Side-chain replacements in a nanobody against a Terrabacteria group endonuclease

Target, an endonuclease from the Terrabacteria group (possibly one domain of it): MLPYNKANVLLARQLRAQATPWERRLWRHFLQSHHVRWQRQKPILDYIVDFYCDKAKLIVELDGGGHYTKEQRVADERRTRDLQRLGLTVLRYANSDVDVHFEAVCASIEAEVKRRLGRSN

Starting nanobody, numbered sequentially along the chain: EVQLLESGGGEVQPGGSLRLSCAASGFTFDDDTMSWYRQAPGKQREWVSVIFGGGDIALAESVKGRFTISRDNAKNTLYLQMSSLRAEDTAVYYCAKDVYRGGIAVTYWGQGTLVTVKP

Backbone model:
Amino acid sequence: MLPYNKANVLLARQLRAQATPWERRLWRHFLQSHHVRWQRQKPILDYIVDFYCDKAKLIVELDGGGHYTKEQRVADERRTRDLQRLGLTVLRYANSDVDVHFEAVCASIEAEVKRRLGRSN
Amino acid sequence: EVQLLESGGGEVQPGGSLRLSCAASGFTFDDDTMSWYRQAPGKQREWVSVIFGGGDIALAESVKGRFTISRDNAKNTLYLQMSSLRAEDTAVYYCAKDVYRGGIAVTYWGQGTLVTVKP
Repeated sequence: MLPYNKANVLLARQLRAQATPWERRLWRHFLQSHHVRWQRQKPILDYIVDFYCDKAKLIVELDGGGHYTKEQRVADERRTRDLQRLGLTVLRYANSDVDVHFEAVCASIEAEVKRRLGRSN
Repeated sequence: EVQLLESGGGEVQPGGSLRLSCAASGFTFDDDTMSWYRQAPGKQREWVSVIFGGGDIALAESVKGRFTISRDNAKNTLYLQMSSLRAEDTAVYYCAKDVYRGGIAVTYWGQGTLVTVKP
């Protein structure tokens, strides 16, 4: 059972209702019907992650692409380390990857799910 | 302006290996998603491989286990290592970069490099 900030439950509900076009596409056309269960906008620690698979301990996050500031990169690195300490793996994709490389994004996610589930065998 | 220049193509025997290079300029190469496509005679251009900004890769099913994609950010160069080549791998190979311009995804293409696999 993962620790989370209860105050983020309402924010997570709002984020699900206001999903970006890229989050909607990945959910509707791949994750919603995937052979393992995914959750959208899952509160974990003080964070809300875009997509989470409990069985594979896997997080998928979409971002706006392009280059981030130094401070944003540091914050992203800290976020990733915090989640990794809980045994979670984070895959990150740009929104443009969803538009242009949709099948490759899905294949990359599928490969990591298989890898993580295969390790538990 | 984004410029992509492929090299490393040529003739090779079945089972052989080649490494393709794509020299990139006109953008910061770090963290960008880069990809390889190919176009065989009489066929549509098809995706081969991608390396995402986060470092994860994906390969088309037809090339899994035989090809790998990598990058050298210090040299602004993308690579496609091809091994166990087959006749069906004969194609012009293209390096590609996708960006958003005004909310629309735009693909920049190189000129291509020809790979011919012949017995």

All structures and binding effects described here come from computation, and none was measured.

1. The replacement V50L lengthened a CDR2 side chain that rested against target H101. The predicted interaction between the target and the V50L variant suffered. No reliable binding arrangement emerged, which suggests that the space beside the histidine suited the compact valine better than leucine. The starting design remained the running best.

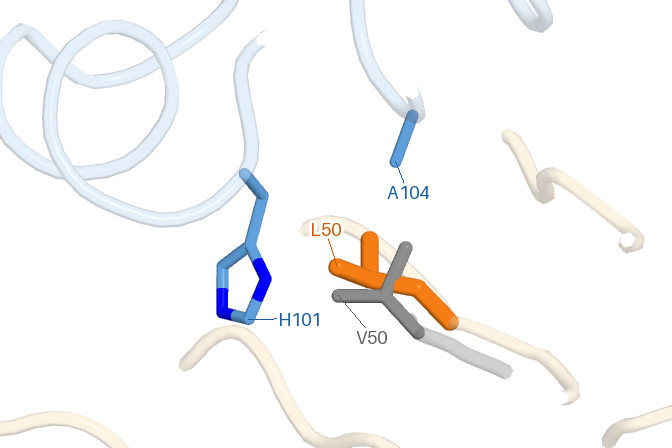
V50L near target H101 and A104, with the old side chain in gray, the new one in orange and target residues in blue. Only one of the repeated predictions is pictured each time, with dashes for its possible hydrogen bonds; only those that persist from model to model count as bonds in the text.

2. V50W/F52P changed two CDR2 residues: V50, which touched target H101, and F52, which lay across target Y93, D97, A104 and V105. The running best was predicted to remain the better binder. The candidate could not be placed with confidence. Crowding at position 50 or loss of the aromatic ring at 52 could each have been responsible.

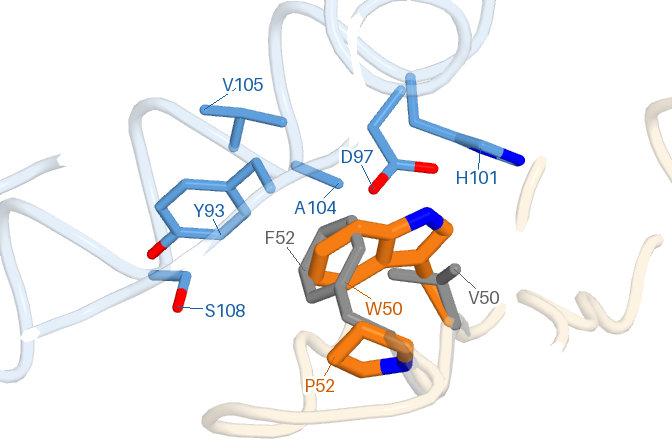
V50W/F52P laid onto the earlier design's pose, with target Y93, D97, H101, A104 and V105.

3. A105F put an aromatic ring in CDR3, where the alanine only grazed target V100. Following this replacement, the modelled complex showed impaired binding, and alanine was kept. The binder's position became uncertain, perhaps because there was too little room for a ring, even beside a hydrophobic neighbour.

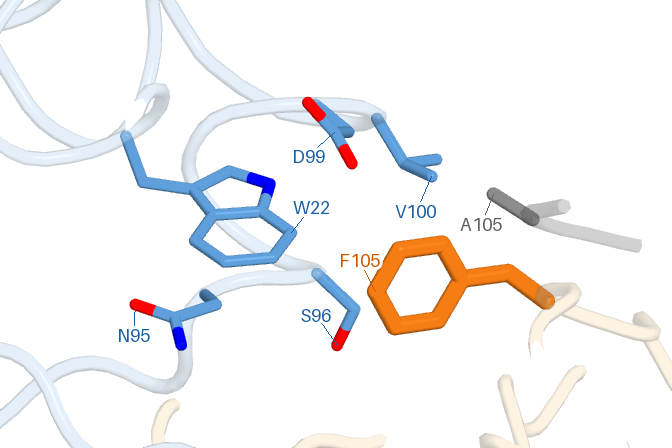
A105F with target W22, N95, S96, D99 and V100.

4. D98G removed a CDR3 side chain that leaned on target V100 and hydrogen-bonded to target H101. With D98G on the binder, computed binding was down against the running best, so aspartate stayed. No dependable pose was found, and in this background the aspartate's contacts may have helped to seat the loop.

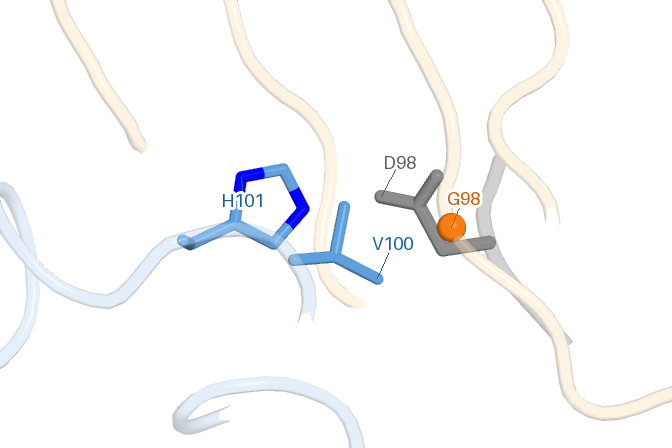
D98G beside target V100 and H101.

5. D31F/Y100S altered two loops. In CDR1, D31 formed a salt bridge with target R73. In CDR3, Y100 hydrogen-bonded to target W22 and D99 and lay against W22, N95 and S96. With the pair adopted, the target was expected to be held far more tightly, and this candidate became the running best. F31 packed against target R73, S100 touched target S96 and D99 while retaining a hydrogen bond to D99, and binder D98 gained packing with target H101. An aromatic face can pair well with arginine, and serine may have let CDR3 settle closer, but neither replacement was tested alone.

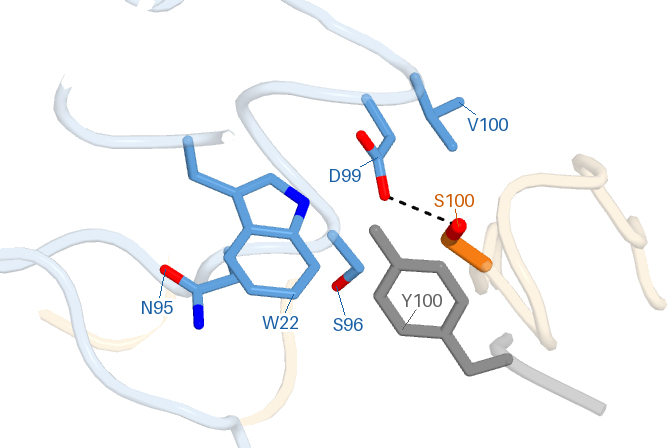
Y100S with target W22, N95, S96, D99 and V100.

6. T33W/S100Y enlarged T33 in CDR1, which touched and hydrogen-bonded to target D97, and restored tyrosine where S100 met target S96 and D99. Applied to this binder, the pair was predicted to be highly detrimental and was dropped. The model gave no trustworthy complex. Both replacements exchanged a small hydroxyl side chain for a large aromatic one, so either might have disrupted a close polar fit.

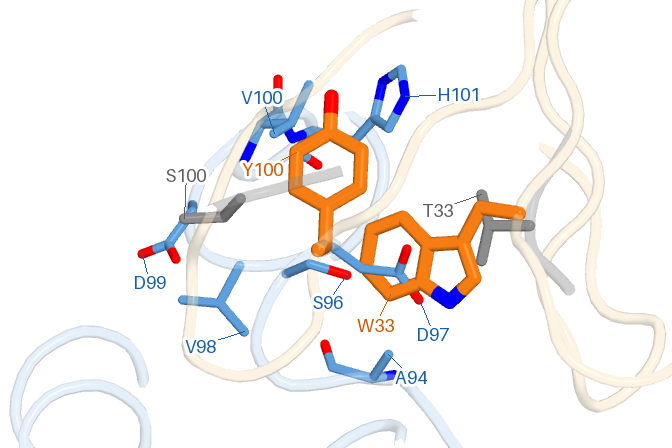
T33W/S100Y overlaid on the earlier design's pose, near target S96, D97, D99 and H101.

7. D56P replaced a CDR2 aspartate that made only glancing contact with target L91, Y93 and S108. The computed interaction with the target benefited, and P56 was carried forward. Proline settled against the target's strand residues L91 and Y93, while binder F52 gained contact with target H101. A nonpolar ring probably suited this hydrophobic patch better than a carboxylate, and it may also have stiffened the loop.

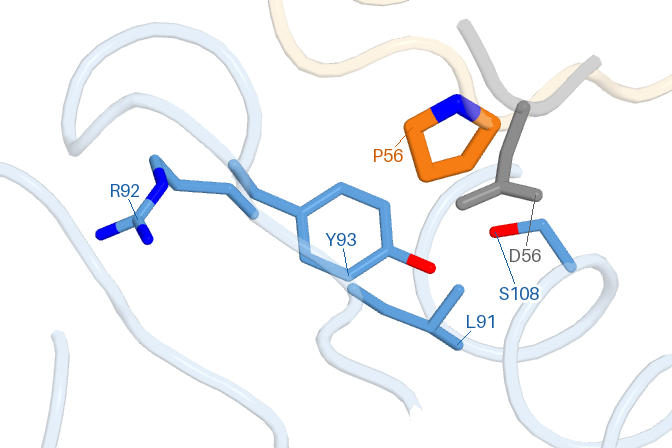
D56P beside target L91, R92, Y93 and S108.

8. S35R introduced a long, charged side chain at a CDR1 position that just brushed target H101. The running best was predicted to stay the better binder by a wide margin. The candidate had no convincing placement, possibly because arginine crowded a histidine already surrounded by binder Y37, V50, F52 and D98.

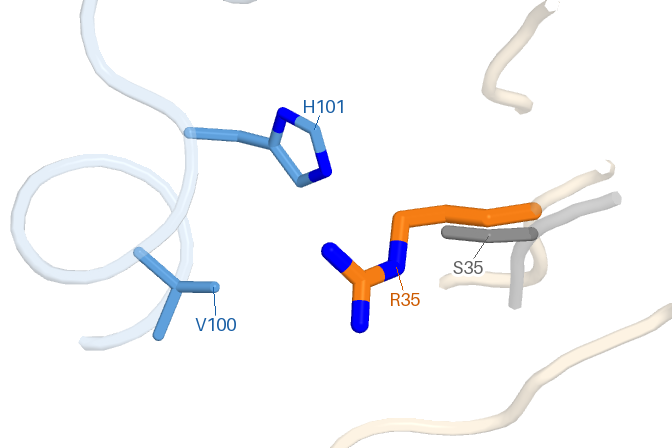
S35R near target V100 and H101.

9. D98G was tried on the binder now carrying F31, P56 and S100, in which D98 lay against target V100 and H101 and hydrogen-bonded to the latter. Following the replacement, the complex showed improved predicted binding, and G98 joined the running best. Glycine scarcely reached target V100, but framework W47 gained packing and a hydrogen bond with target E103, and binder V50 reached target A104. Removing the side chain may have let the binder shift toward that helix. Since the same replacement had lost in candidate 4, its effect evidently depended on the surrounding sequence.

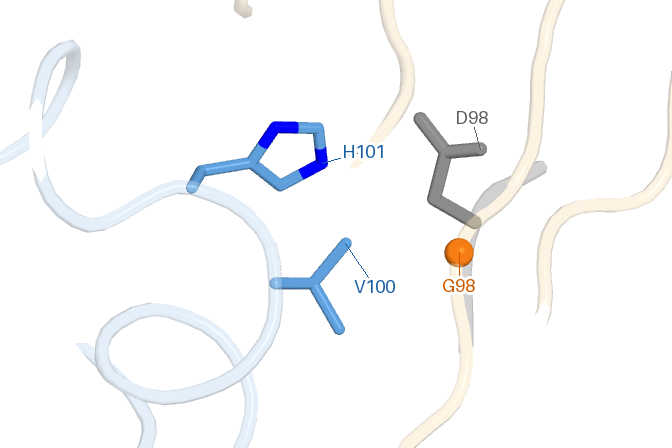
D98G with target V100 and H101.

10. G53P constrained the CDR2 backbone at a glycine in faint contact with target Y68. Modelled binding was sharply down against the running best, which was retained. Proline found no lasting partner, binder W47 lost its contacts with target E103, and binder P56 came off target Y93. The loop probably needed a backbone shape that glycine allows and proline does not.

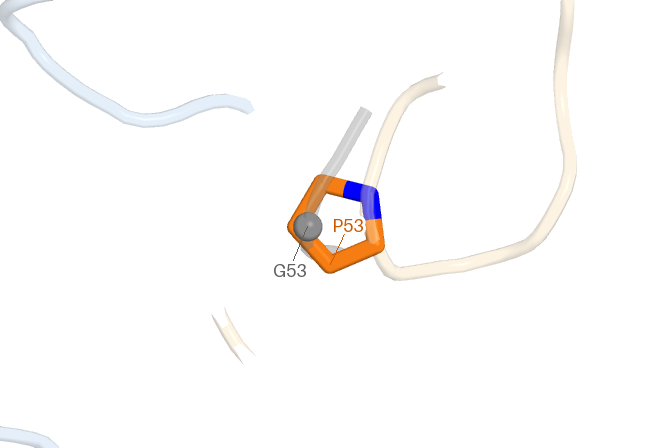
G53P, with no target residue close enough to be drawn.

11. F52I substituted a branched aliphatic side chain for the CDR2 ring that now spanned target Y93, D97, H101, A104 and V105. The target was expected to be held far more weakly, so phenylalanine stayed. No clear binding mode emerged. Isoleucine is hydrophobic too, but it presumably could not cover the same broad surface.

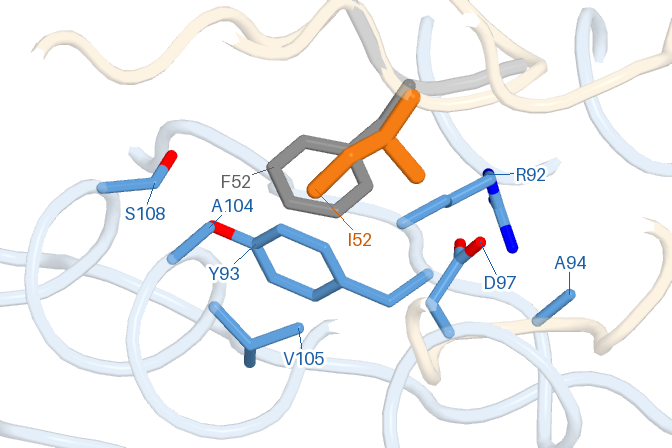
F52I laid onto the earlier design's pose, among target Y93, D97, A104 and V105.

12. F31L/D32Y changed neighbours in CDR1, where F31 rested on target R73 and D32 skimmed the target's loop at G66 and H67. Applied together, they were predicted to be strongly detrimental, and neither was kept. The complex was too uncertain for contacts to be read, and this pair alone could not show which replacement was responsible.

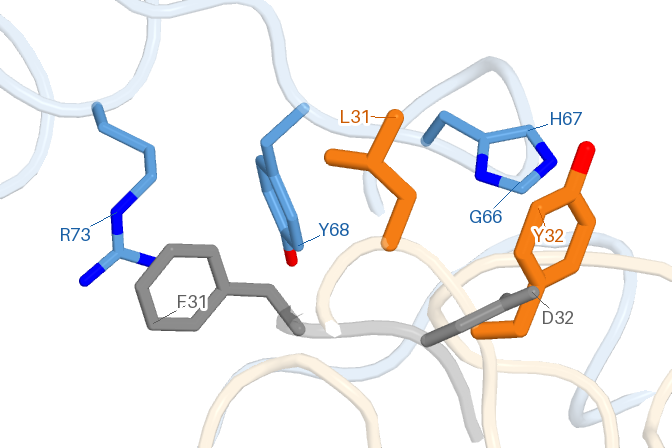
F31L/D32Y superimposed on the earlier design's pose, with target G66, H67, Y68 and R73.

13. D32Y alone left binder F31 intact and replaced only the aspartate at the edge of target G66 and H67. The predicted interaction suffered greatly, and the running best stood. Again there was no reliable pose. Tyrosine was thus sufficient for a large loss, perhaps through its rigid bulk, and the effect of F31L remained unknown.

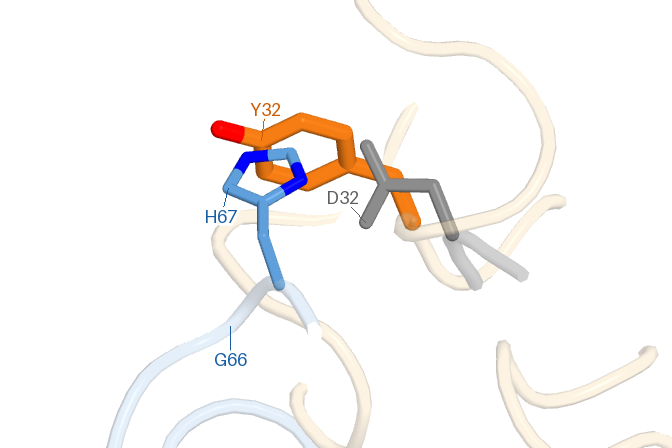
D32Y laid onto the earlier design's pose, beside target G66 and H67.

14. D32H placed a smaller ring at the same CDR1 site, where aspartate lightly touched target G66 and H67. The running best remained much the better binder in the prediction. Histidine made no persistent contact, binder W47 parted from target E103, and binder V50 parted from target A104. A ring here may have disturbed the seating of the whole binder.

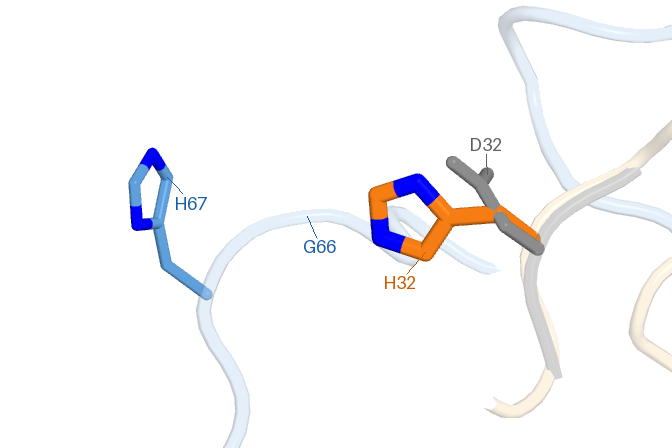
D32H near target G66 and H67.

15. P56G removed the CDR2 proline that sat against target L91 and Y93. Following this replacement, the modelled complex showed severely impaired binding, and proline was retained. Glycine only grazed target S108. Although binder F52 picked up contact with that serine, binder W47 lost target E103 and binder V50 lost target A104. As in candidate 7, proline's nonpolar surface, its rigidity or both seemed to matter.

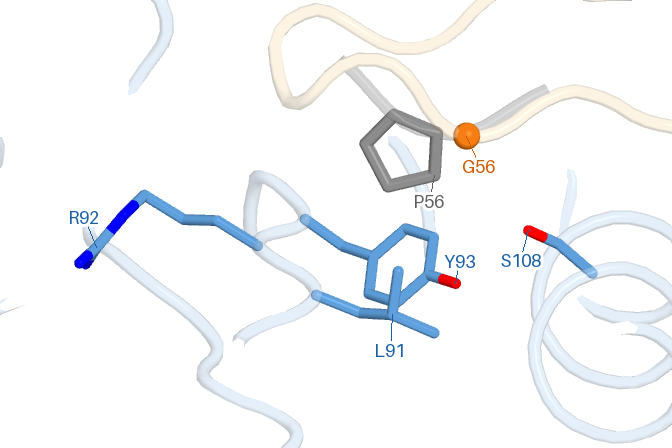
P56G with target L91, R92, Y93 and S108.

16. A105R lengthened the CDR3 alanine, which by now packed against target V100. With A105R on the binder, computed binding fell far below that of the running best, and the replacement was discarded. Arginine still touched target V100 and added a hydrogen bond to its backbone, but the contacts of binder W47 with target E103 and binder V50 with target A104 disappeared. Together with A105F, this suggested that bulk here cost more than a local bond could repay.

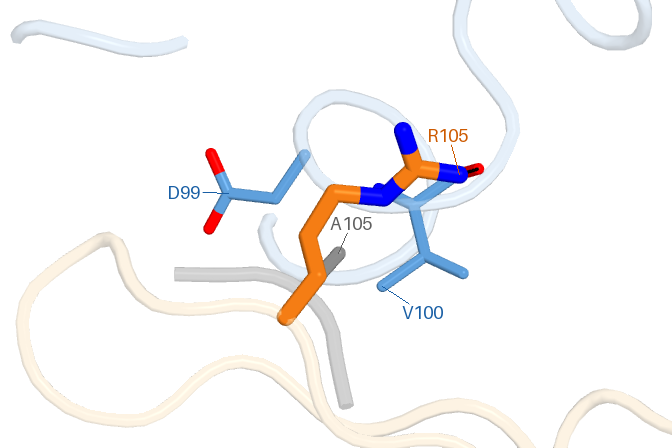
A105R beside target D99 and V100.

17. F52L/G103R combined a change to the CDR2 ring covering target Y93, D97, H101, A104 and V105 with one to a CDR3 glycine that hardly reached target D99. Were the pair adopted, the target would be held much more weakly, according to the prediction, so it was set aside. No credible arrangement was obtained. Loss of the ring was a plausible cause given F52I, though the arginine may also have contributed.

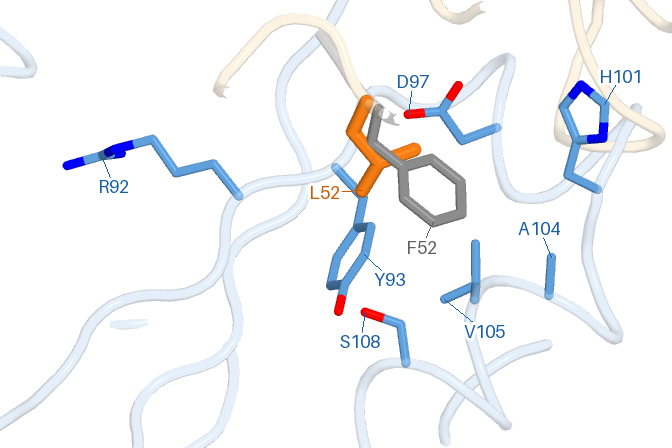
F52L overlaid on the earlier design's pose, among target Y93, D97, H101, A104 and V105.

18. D32R reversed the charge of the CDR1 residue that brushed target G66 and H67. Applied to this binder, it was predicted to be roughly neutral, and the running best was unchanged. Arginine had no stable target partner, and the other contacts held. The negative charge therefore seemed dispensable, and a flexible chain could perhaps turn aside where tyrosine and histidine could not.

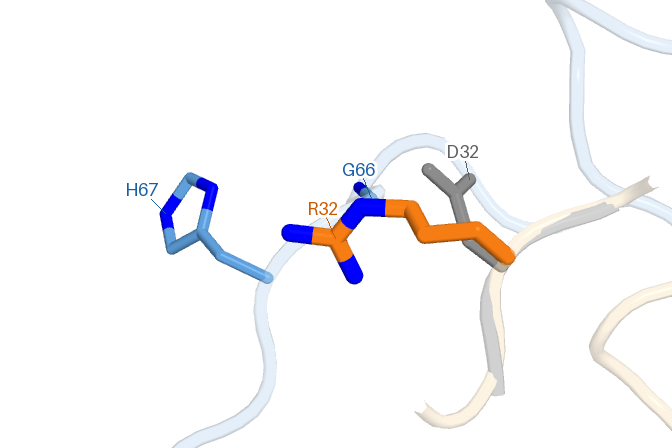
D32R near target G66 and H67.

19. F52Y added a hydroxyl to the CDR2 ring lying on target Y93, D97, H101, A104 and V105. The computed interaction between the target and this variant suffered heavily, and phenylalanine was kept. The binder could not be positioned reliably. The site probably offered neither room nor a hydrogen-bond partner for the added polar group.

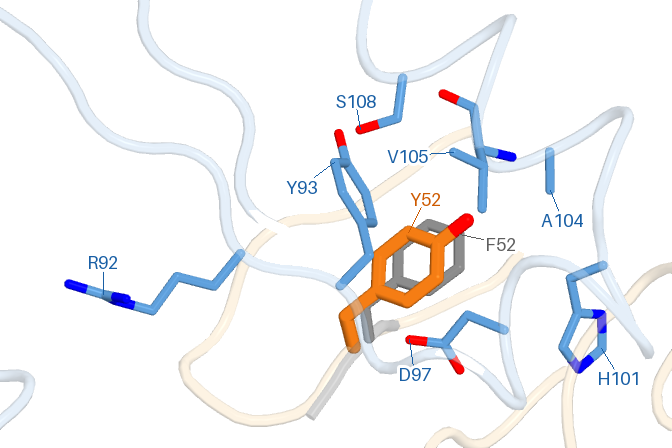
F52Y laid onto the earlier design's pose, with target Y93, D97, H101, A104, V105 and S108.

The best design overall was candidate 9, which carried D31F/D56P/D98G/Y100S and was predicted to bind far better than the start.

Its sequence: EVQLLESGGGEVQPGGSLRLSCAASGFTFDFDTMSWYRQAPGKQREWVSVIFGGGPIALAESVKGRFTISRDNAKNTLYLQMSSLRAEDTAVYYCAKGVSRGGIAVTYWGQGTLVTVKP

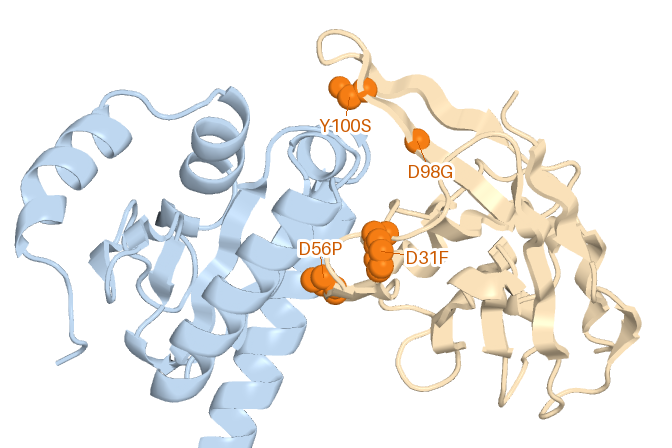
The whole final complex, with the target in pale blue, the binder in pale orange and the side chains that differ from the start as orange spheres.

The predictions favored an interface built around binder F52, whose ring bridged the target's strand at Y93 and its surface at D97, H101, A104 and V105. Nearby, they preferred a compact valine at binder position 50 and proline at 56, against target L91 and Y93. Binder T33 hydrogen-bonded to target D97. Framework Y37 met target H101, framework W47 met target E103 and A104, and binder I57 and A58 reached target S108, although these four were never varied.

Phenylalanine at binder position 31, facing target R73, and serine at 100, bonded to target D99, were favored as a pair. Small residues were preferred at binder positions 35, 53 and 105, and glycine at 98 helped only once F31, P56 and S100 were present. The predictions argued against rings at binder position 32, proline at 53, glycine at 56, added bulk at 35, 50 or 105, and even conservative replacements of F52.